# Editing a minibinder against a bacterial sensory transduction regulator

The target is a bacterial sensory transduction regulator from *Spirochaeta africana*, possibly a single domain of it.

Target sequence: MKERIRRVTLLFKELGYNIESEEYDEDAYTAGFHRAATPGGFIYIDRECRFLELAYTFLFSARLGAFLRAQMSILQDICYEFGCYYVVRTEGEDIIFTIHSKLYYAGLNYFSLKETLRDLTTAVQAVEEQVGILFDPDIEGSNYEGS

Starting binder: KKSRIERFLERVFKIGGKILDEYLENGTDEEVVEAYRELLKHFDRGTIDRILRKLLSEEQYKEVKRVIRERLR

Predicted starting complex, target first:
Amino acid sequence: MKERIRRVTLLFKELGYNIESEEYDEDAYTAGFHRAATPGGFIYIDRECRFLELAYTFLFSARLGAFLRAQMSILQDICYEFGCYYVVRTEGEDIIFTIHSKLYYAGLNYFSLKETLRDLTTAVQAVEEQVGILFDPDIEGSNYEGS
Amino acid sequence: KKSRIERFLERVFKIGGKILDEYLENGTDEEVVEAYRELLKHFDRGTIDRILRKLLSEEQYKEVKRVIRERLR
Repeated sequence: MKERIRRVTLLFKELGYNIESEEYDEDAYTAGFHRAATPGGFIYIDRECRFLELAYTFLFSARLGAFLRAQMSILQDICYEFGCYYVVRTEGEDIIFTIHSKLYYAGLNYFSLKETLRDLTTAVQAVEEQVGILFDPDIEGSNYEGS
Repeated sequence: KKSRIERFLERVFKIGGKILDEYLENGTDEEVVEAYRELLKHFDRGTIDRILRKLLSEEQYKEVKRVIRERLR
């Protein structure tokens, strides 16, 4: 685990990312990654998985469930286009939509990580463009421009 | 038994909470600005709002939102 984490974090740093908020225990390693002018995200290294997982998480009110359901075919097409997958979970009054990429350690290097991050970042930006207005409560008026 | 995605999401939310705890010790306006900027590195604005709503009291949330509007727009 420590060698795997070191290999992954060194590659992120070589690509110009900062690694922050590290959480490591016997089962897994999680950290935030960030680089200026691009969406950041999360690293997830599970001891029992043979792949590195990268993720970005969107949270919104469960009362927006109907709007999210209406968008799902578009969101899944975005994920498919960029080789990403997604998970949707309802937790209490929140709906959590997470975009994932994975990269097997056998194929992990500077170039494969670079391309995987490029695709994930592009998918995240496309999703933000599609539904970001729906999830931004700081917009004056409603959470949706056409409210 | 928690699934792998459930464990991952718990860790992500824990990171958000630790950022808030680390930066909001005294609740000063400067601490609020720093916490929000740290959260923006990893989360969109809507997600940050949900994190704040979940982890702060109603009174704290209103004050944090006021500071963010005044200092960060």

Every structure and binding change described here is a computational prediction, not a measurement.

## Step 1: His42→Lys

Binder His42, in helix 2, rests on target Gly32, Phe33 and Phe42 and hydrogen-bonds to the Phe33 backbone. With lysine in its place, predicted binding is essentially unchanged, and the starting design remains the current lead. Lysine keeps the contact with target Phe42 and forms a salt bridge with target Glu20, which may offset the loss of the ring's other interactions.

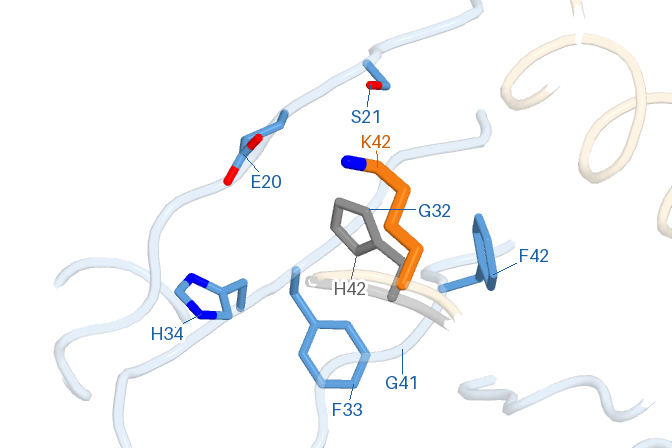
His42→Lys near target Glu20, Phe33 and Phe42, with the old side chain gray, the new one orange and target residues blue. The close-ups each come from a single predicted structure, whose polar contacts are dashed; a bond that most other predictions lack is treated as absent in the text.

## Step 2: Val12→Arg and Phe43→Leu

Binder Val12, in helix 1, and Phe43, in the loop after helix 2, both lie against target Phe42. The double edit ranks far lower and is discarded. No reliable complex emerges. A long, charged arginine plausibly suits this aromatic surface poorly, but the loss of the binder's Phe43 ring could also be responsible.

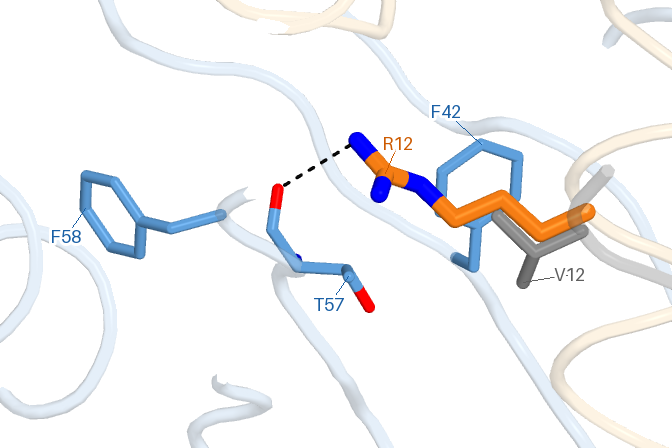
Val12→Arg with target Phe42, Thr57 and Phe58.

## Step 3: Lys65→Arg

In helix 4, binder Lys65 forms a salt bridge with target Asp138. The arginine variant is predicted to bind more tightly and becomes the current lead. It preserves the salt bridge and also packs against target Pro137. Arginine's broad, flat guanidinium group probably helps it supply both charge and contact surface to this loop.

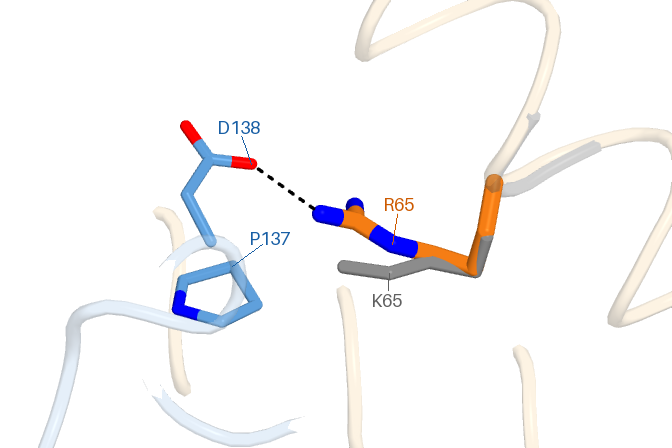
Lys65→Arg with target Pro137 and Asp138.

## Step 4: Arg11→Lys and Leu40→Arg

Binder Arg11, in helix 1, pairs with target Asp25 and touches Ala28 and Thr30. Binder Leu40, in helix 2, makes no consistent target contact. Together the edits outperform the current lead in silico, and both are kept.

Lys11 retains the old contacts and adds target Glu23, while Arg40 has no stable partner in this model. Elsewhere, helix 3 gains contacts with target Asn143 and Tyr144, and binder Asp44 loses its backbone hydrogen bond to target Tyr56. Lysine may fit the acidic patch better, but the two effects cannot be separated.

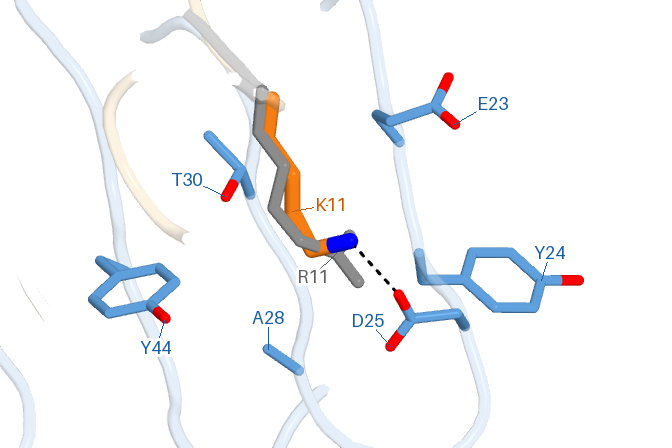
Arg11→Lys with target Glu23, Asp25, Ala28 and Thr30.

## Step 5: Ser3→Thr, Leu9→Ala, His42→Arg and Gly46→Ser

Binder Ser3, just before helix 1, has no lasting target contact. Leu9, in that helix, touches target Ile96, and His42 lies on target Gly32 and Phe42. The backbone of Gly46, in helix 3, hydrogen-bonds to target Phe135 and Asn143. The variant is expected to be a stronger binder, so all four edits enter the current lead.

The binder settles into a shifted pose. Thr3 remains uninvolved, and Ala9 only grazes target Ile96. Arg42 forms a salt bridge with target Glu20, packs against and hydrogen-bonds to His34, and makes a backbone hydrogen bond with Gly40. Ser46 hydrogen-bonds to the target Leu59 backbone and touches Phe60. These polar links may stabilize the new arrangement, though no single edit can take the credit. Several unedited residues also change partners.

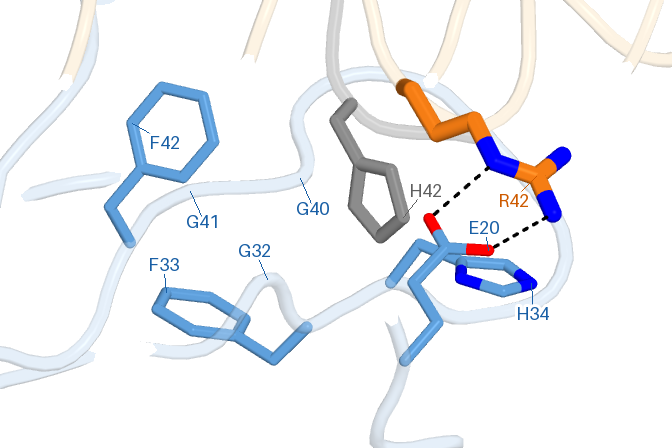
His42→Arg with target Glu20, His34, Gly40 and Phe42.

## Step 6: Arg45→Asn

Binder Arg45, in helix 3, engages target Glu128 through a salt bridge and a backbone hydrogen bond. Asparagine ranks about level with the current lead and is not adopted. The salt bridge disappears while the backbone bond survives, suggesting that the charge at this position contributes little.

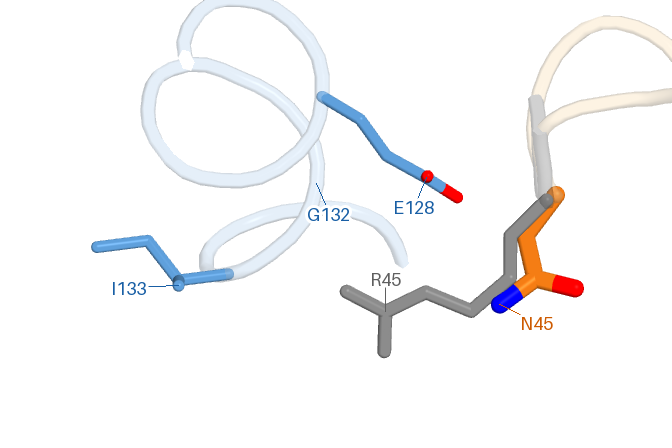
Arg45→Asn with target Glu128, Gly132 and Ile133.

## Step 7: Thr47→Ile

Also in helix 3, binder Thr47 packs against target Leu59 and hydrogen-bonds to its backbone. Isoleucine is expected to hurt badly, and threonine stays. The variant cannot be placed on the target with confidence. Isoleucine is β-branched like threonine but is larger and has no hydroxyl, so it may crowd the target strand while leaving a backbone group without a partner.

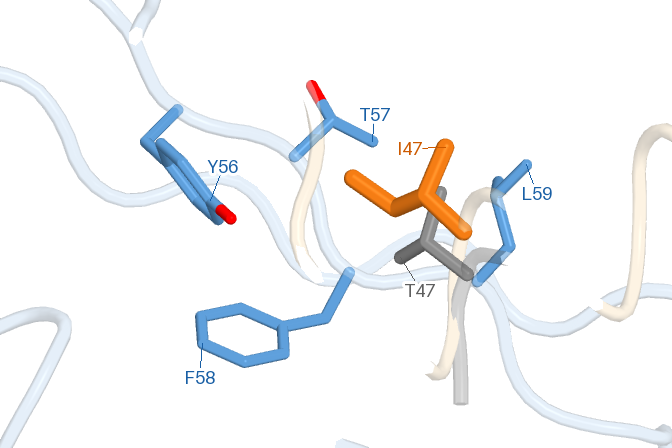
Thr47→Ile with target Tyr56, Thr57, Phe58 and Leu59.

## Step 8: Val12→Tyr

In the current lead, binder Val12 nestles against target Phe42, Thr57 and Leu59. With tyrosine here, the design is predicted to bind much more weakly and is set aside.

The ring touches target Phe42, Tyr56 and Thr57, and the new residue hydrogen-bonds to the Thr57 backbone. However, the Leu59 contact goes, as do the links from binder Arg45, Arg53 and Arg69 to target Glu128, Pro137 and Asp138. The bulkier side chain probably disturbs the seating of the whole binder.

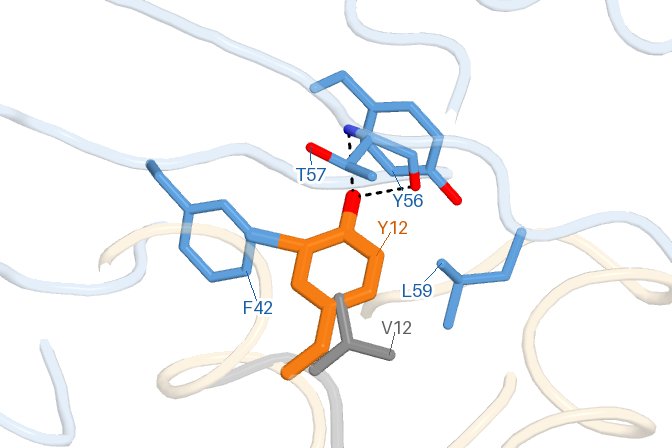
Val12→Tyr with target Phe42, Tyr56, Thr57 and Leu59.

## Step 9: Asp44→Glu

Binder Asp44, in the loop before helix 3, hydrogen-bonds to target Tyr56 through both backbone and side chain. It packs against Tyr56, Phe58 and the like-charged Glu128. Glutamate underperforms in silico, leaving the current lead in place.

Only the backbone bond to target Tyr56 remains, and neighboring binder Arg45 lets go of Glu128. Since the charge is unchanged, the likely problem is length: an extra methylene spoils the fit that aspartate achieves.

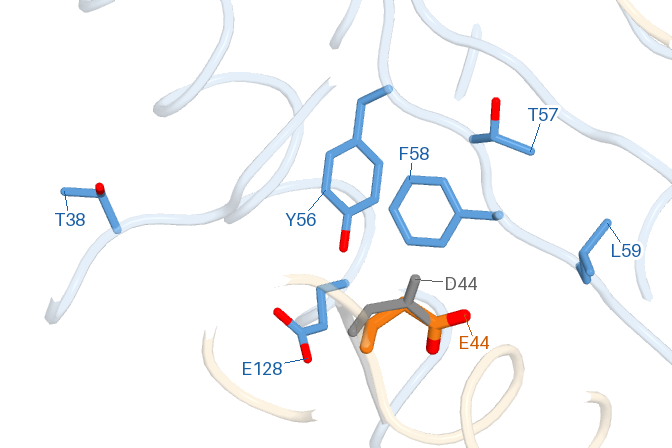
Asp44→Glu with target Tyr56, Phe58 and Glu128.

## Step 10: Lys11→Gln and Thr47→Leu

Binder Lys11 now forms a salt bridge with target Glu23, hydrogen-bonds to Ser21 and Thr30, and lies along Ala31 and Phe42. Binder Thr47 holds the target Leu59 backbone. This pair ranks much lower, and neither edit is retained.

The prediction offers no dependable pose. Glutamine removes a positive charge beside an acidic loop, and leucine removes the hydroxyl at position 47. Step 7 suggests that the latter could be enough, so the cost of glutamine remains unknown.

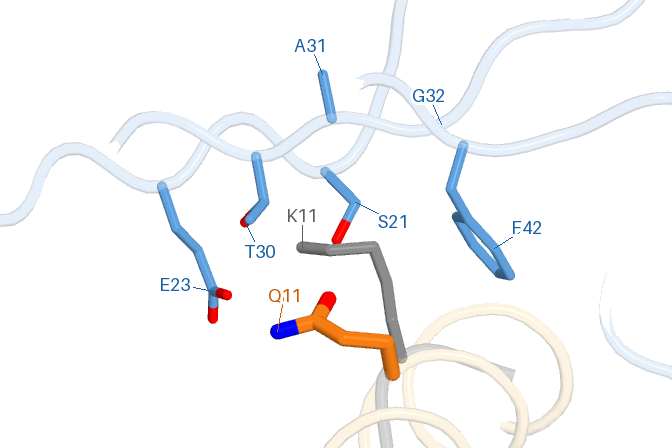
Lys11→Gln, laid onto the earlier design's pose, with target Ser21, Glu23, Thr30 and Phe42.

## Step 11: Ile5→Glu, Asp44→Tyr, Thr47→Ile and Asp49→Phe

Binder Ile5, in helix 1, touches target Val87 and Thr98. Asp44 and Thr47 hydrogen-bond to target Tyr56 and Leu59, respectively, while Asp49, in helix 3, only brushes target Pro137. The combination is expected to be a far weaker binder and is dropped.

Each new side chain finds contacts. Glu5 hydrogen-bonds to target His100, Tyr44 spreads across Pro39, Tyr56, Val124, Gln125 and Glu128, Ile47 meets Tyr56 and Phe58, and Phe49 covers Pro137. Yet the side-chain hydrogen bonds at binder positions 44 and 47 vanish, along with the salt bridges from binder Arg40 and Arg45 to target Glu128. Added packing apparently cannot replace these interactions, although Thr47→Ile alone might explain the result.

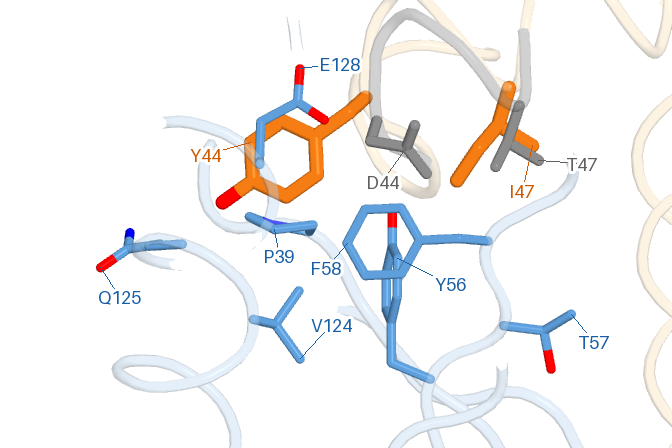
Asp44→Tyr and Thr47→Ile with target Pro39, Tyr56, Phe58 and Glu128.

## Step 12: Phe8→Val

From helix 1, binder Phe8 lies across target Phe42, Tyr44 and Ala55. The valine variant is predicted to bind more weakly, so phenylalanine is kept. Valine reaches only target Phe42, and binder Ile5 and Val12 lose their contacts with target Thr98 and Leu59. A large ring appears to fill this surface and steady the helix in a way that a short side chain cannot.

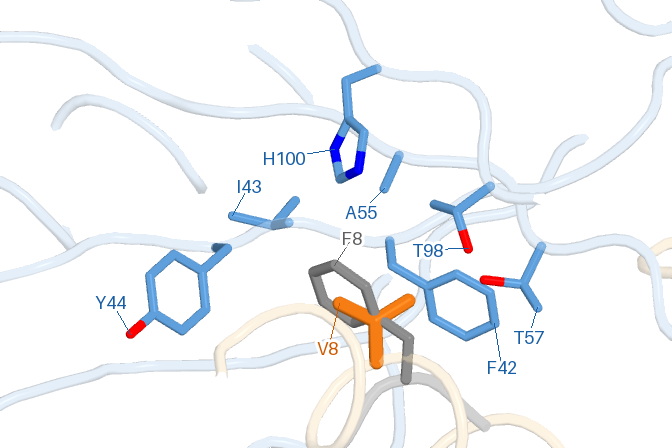
Phe8→Val with target Phe42, Tyr44 and Ala55.

## Step 13: Arg45→Lys and Arg53→Met

Both binder arginines belong to helix 3: Arg45 pairs with target Glu128, and Arg53 hydrogen-bonds to the target Pro137 backbone. The edits make no appreciable difference to predicted binding, and the current lead stands.

Lys45 keeps only the backbone bond, and Met53 has no regular target contact. Binder Lys54 gains a salt bridge with target Asp94 as Arg69 loses one with Asp138. These peripheral interactions seem to be exchangeable.

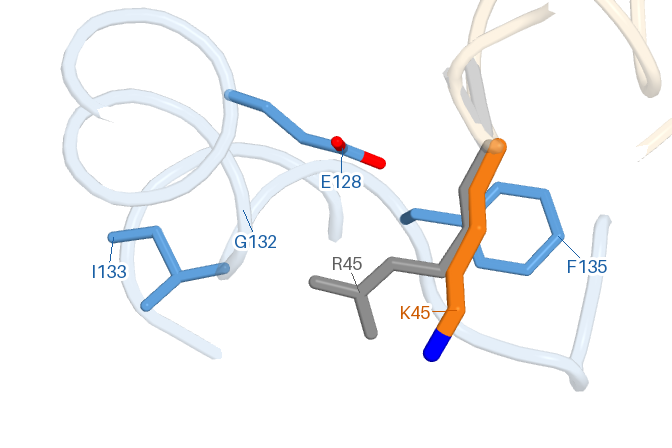
Arg45→Lys with target Glu128, Gly132, Ile133 and Phe135.

## Step 14: Arg42→Gln and Asp49→Asn

Binder Arg42 engages target Glu20, His34 and Gly40, whereas Asp49 makes only glancing contact with target Pro137. The variant ranks lower and goes no further.

Gln42 touches target Gly40 and makes a backbone hydrogen bond to Tyr56, but no longer engages Glu20 or His34. Binder Asp44 also loses its side-chain bond to Tyr56. Because Asn49 stays as marginal as the aspartate, position 42 is the likelier cause, though it is not tested alone here.

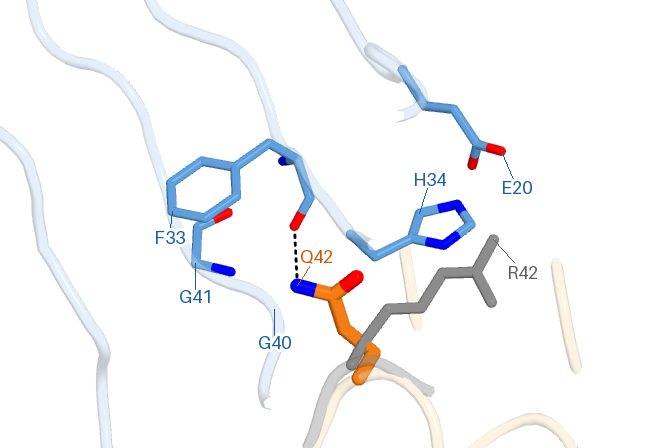
Arg42→Gln with target Glu20, His34 and Gly40.

## Step 15: Phe43→Met

Binder Phe43 now only skims target Thr38 and Tyr56. Methionine is expected to hurt severely and is not carried forward. No credible pose is found, a result that such slight contacts do not explain. The ring may instead support the binder's own fold around this loop, which would also fit the outcome with leucine in step 2.

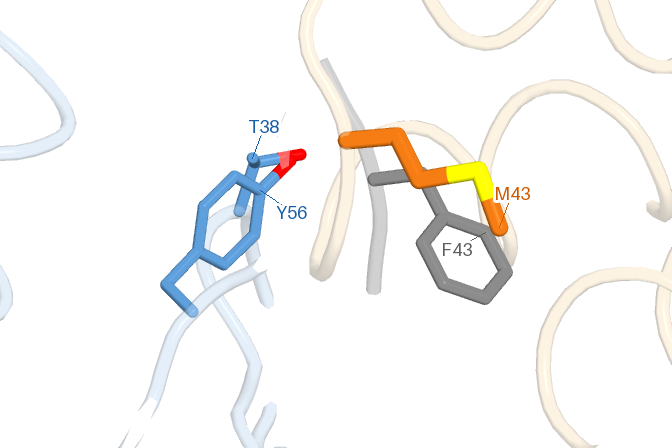
Phe43→Met, laid onto the earlier design's pose, with target Thr38 and Tyr56.

## Step 16: Arg4→Tyr, Arg42→Lys, Ser46→Asp and Arg69→Gln

Binder Arg4, in helix 1, touches target Tyr44 and forms a salt bridge with Glu53. Arg42 pairs with target Glu20, Ser46 hydrogen-bonds to the target Leu59 backbone, and Arg69, in helix 4, pairs with target Asp138. This set underperforms the current lead in silico and is not kept.

The pose moves. Tyr4 hydrogen-bonds to target Glu53 and touches Tyr44 and His100. Lys42 keeps the Glu20 salt bridge but not the hydrogen bond to His34. Asp46 trades target Leu59 for the Ile133 backbone, and Gln69 rests on target Phe135. Binder Phe8 also slips off target Tyr44. Reduced positive charge against an acidic target may contribute, but the edits cannot be judged individually.

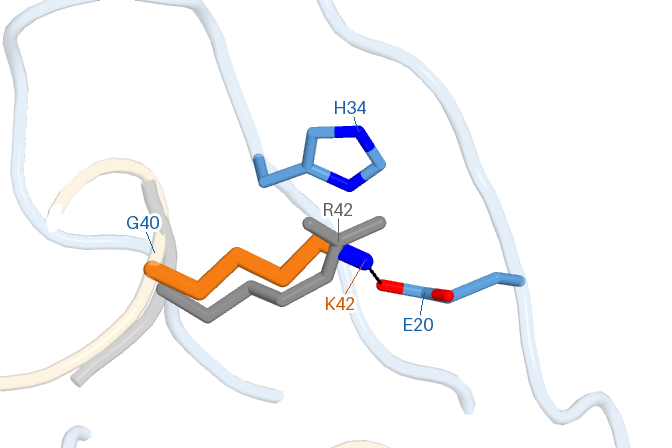
Arg42→Lys with target Glu20, His34 and Gly40.

## Step 17: Arg42→Ile and Tyr61→Asn

Binder Arg42 links helix 2 to target Glu20 and His34, while Tyr61, in helix 4, hardly reaches target Pro137. Predicted binding is far weaker with these edits, and both are discarded. The complex cannot be modelled reliably. Isoleucine offers neither charge nor side-chain hydrogen bonding to this polar site, but removing the tyrosine could also disturb the binder's own packing.

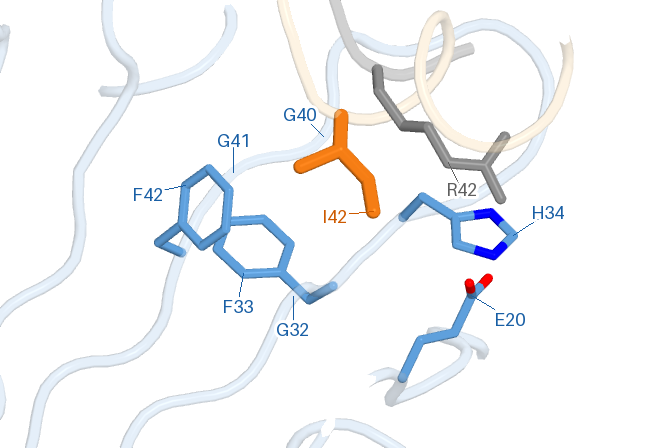
Arg42→Ile with target Glu20, His34, Gly40 and Phe42.

## Step 18: Arg45→Tyr

Binder Arg45 contacts target Glu128 through its charged side chain and its backbone. Tyrosine is expected neither to help nor to hurt noticeably, so arginine remains. The backbone bond persists, and the ring packs against target Phe135 and Pro137, while binder Arg53 and Arg65 lose their contacts with Pro137. As with asparagine and lysine, the backbone seems to matter more here than the side chain.

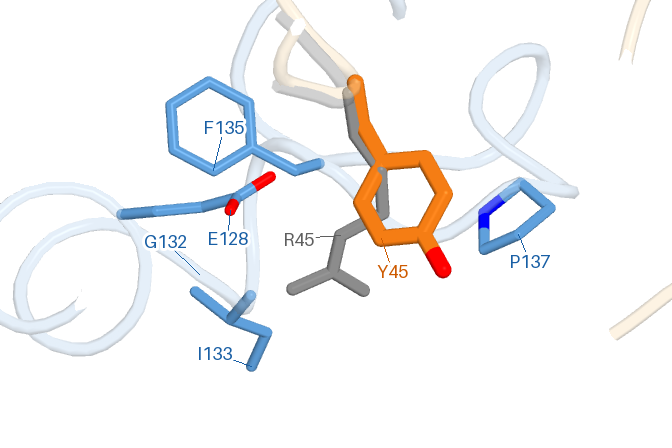
Arg45→Tyr with target Glu128, Phe135 and Pro137.

## The final design

The best design overall is the one from step 5. It carries Ser3→Thr, Leu9→Ala, Arg11→Lys, Leu40→Arg, His42→Arg, Gly46→Ser and Lys65→Arg. It ranks far higher than the starting binder, and its interface is predicted with confidence.

Final binder: KKTRIERFAEKVFKIGGKILDEYLENGTDEEVVEAYRELRKRFDRSTIDRILRKLLSEEQYKEVRRVIRERLR

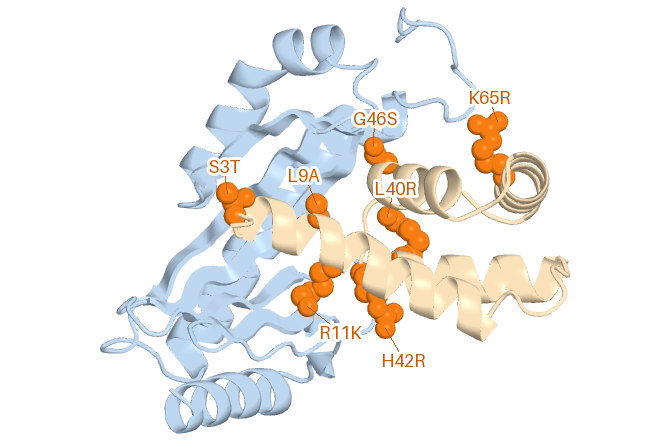
The final complex, with the target pale blue, the binder pale orange and side chains that differ from the start as orange spheres.

## What this target wants from a binder

The predictions favor close nonpolar packing between binder helix 1 and the target's strands. Position 8 prefers a large ring over target Phe42, Tyr44 and Ala55, while position 12 prefers a compact side chain such as valine against Phe42, Thr57 and Leu59.

Around the start of helix 3, they favor short polar residues: binder Asp44 at target Tyr56, and Thr47 at the target Leu59 backbone. Ser46 also bonds to that backbone, although its contribution is never isolated. Binder Phe43 is best retained, possibly for structural reasons.

Basic side chains suit the surrounding acidic patches, with binder Lys11 near target Glu23, Arg42 at Glu20 and His34, and Arg65 at the Pro137–Asp138 loop. Only the benefit of Arg65 is shown by a single edit. Position 45 tolerates varied side chains, all of which keep its backbone bond to target Glu128.

The predictions argue against shrinking binder position 8, enlarging 12, lengthening 44, replacing the ring at 43 or exchanging the hydroxyl at 47 for hydrocarbon. Less certainly, they also disfavor glutamine or isoleucine in place of Arg42.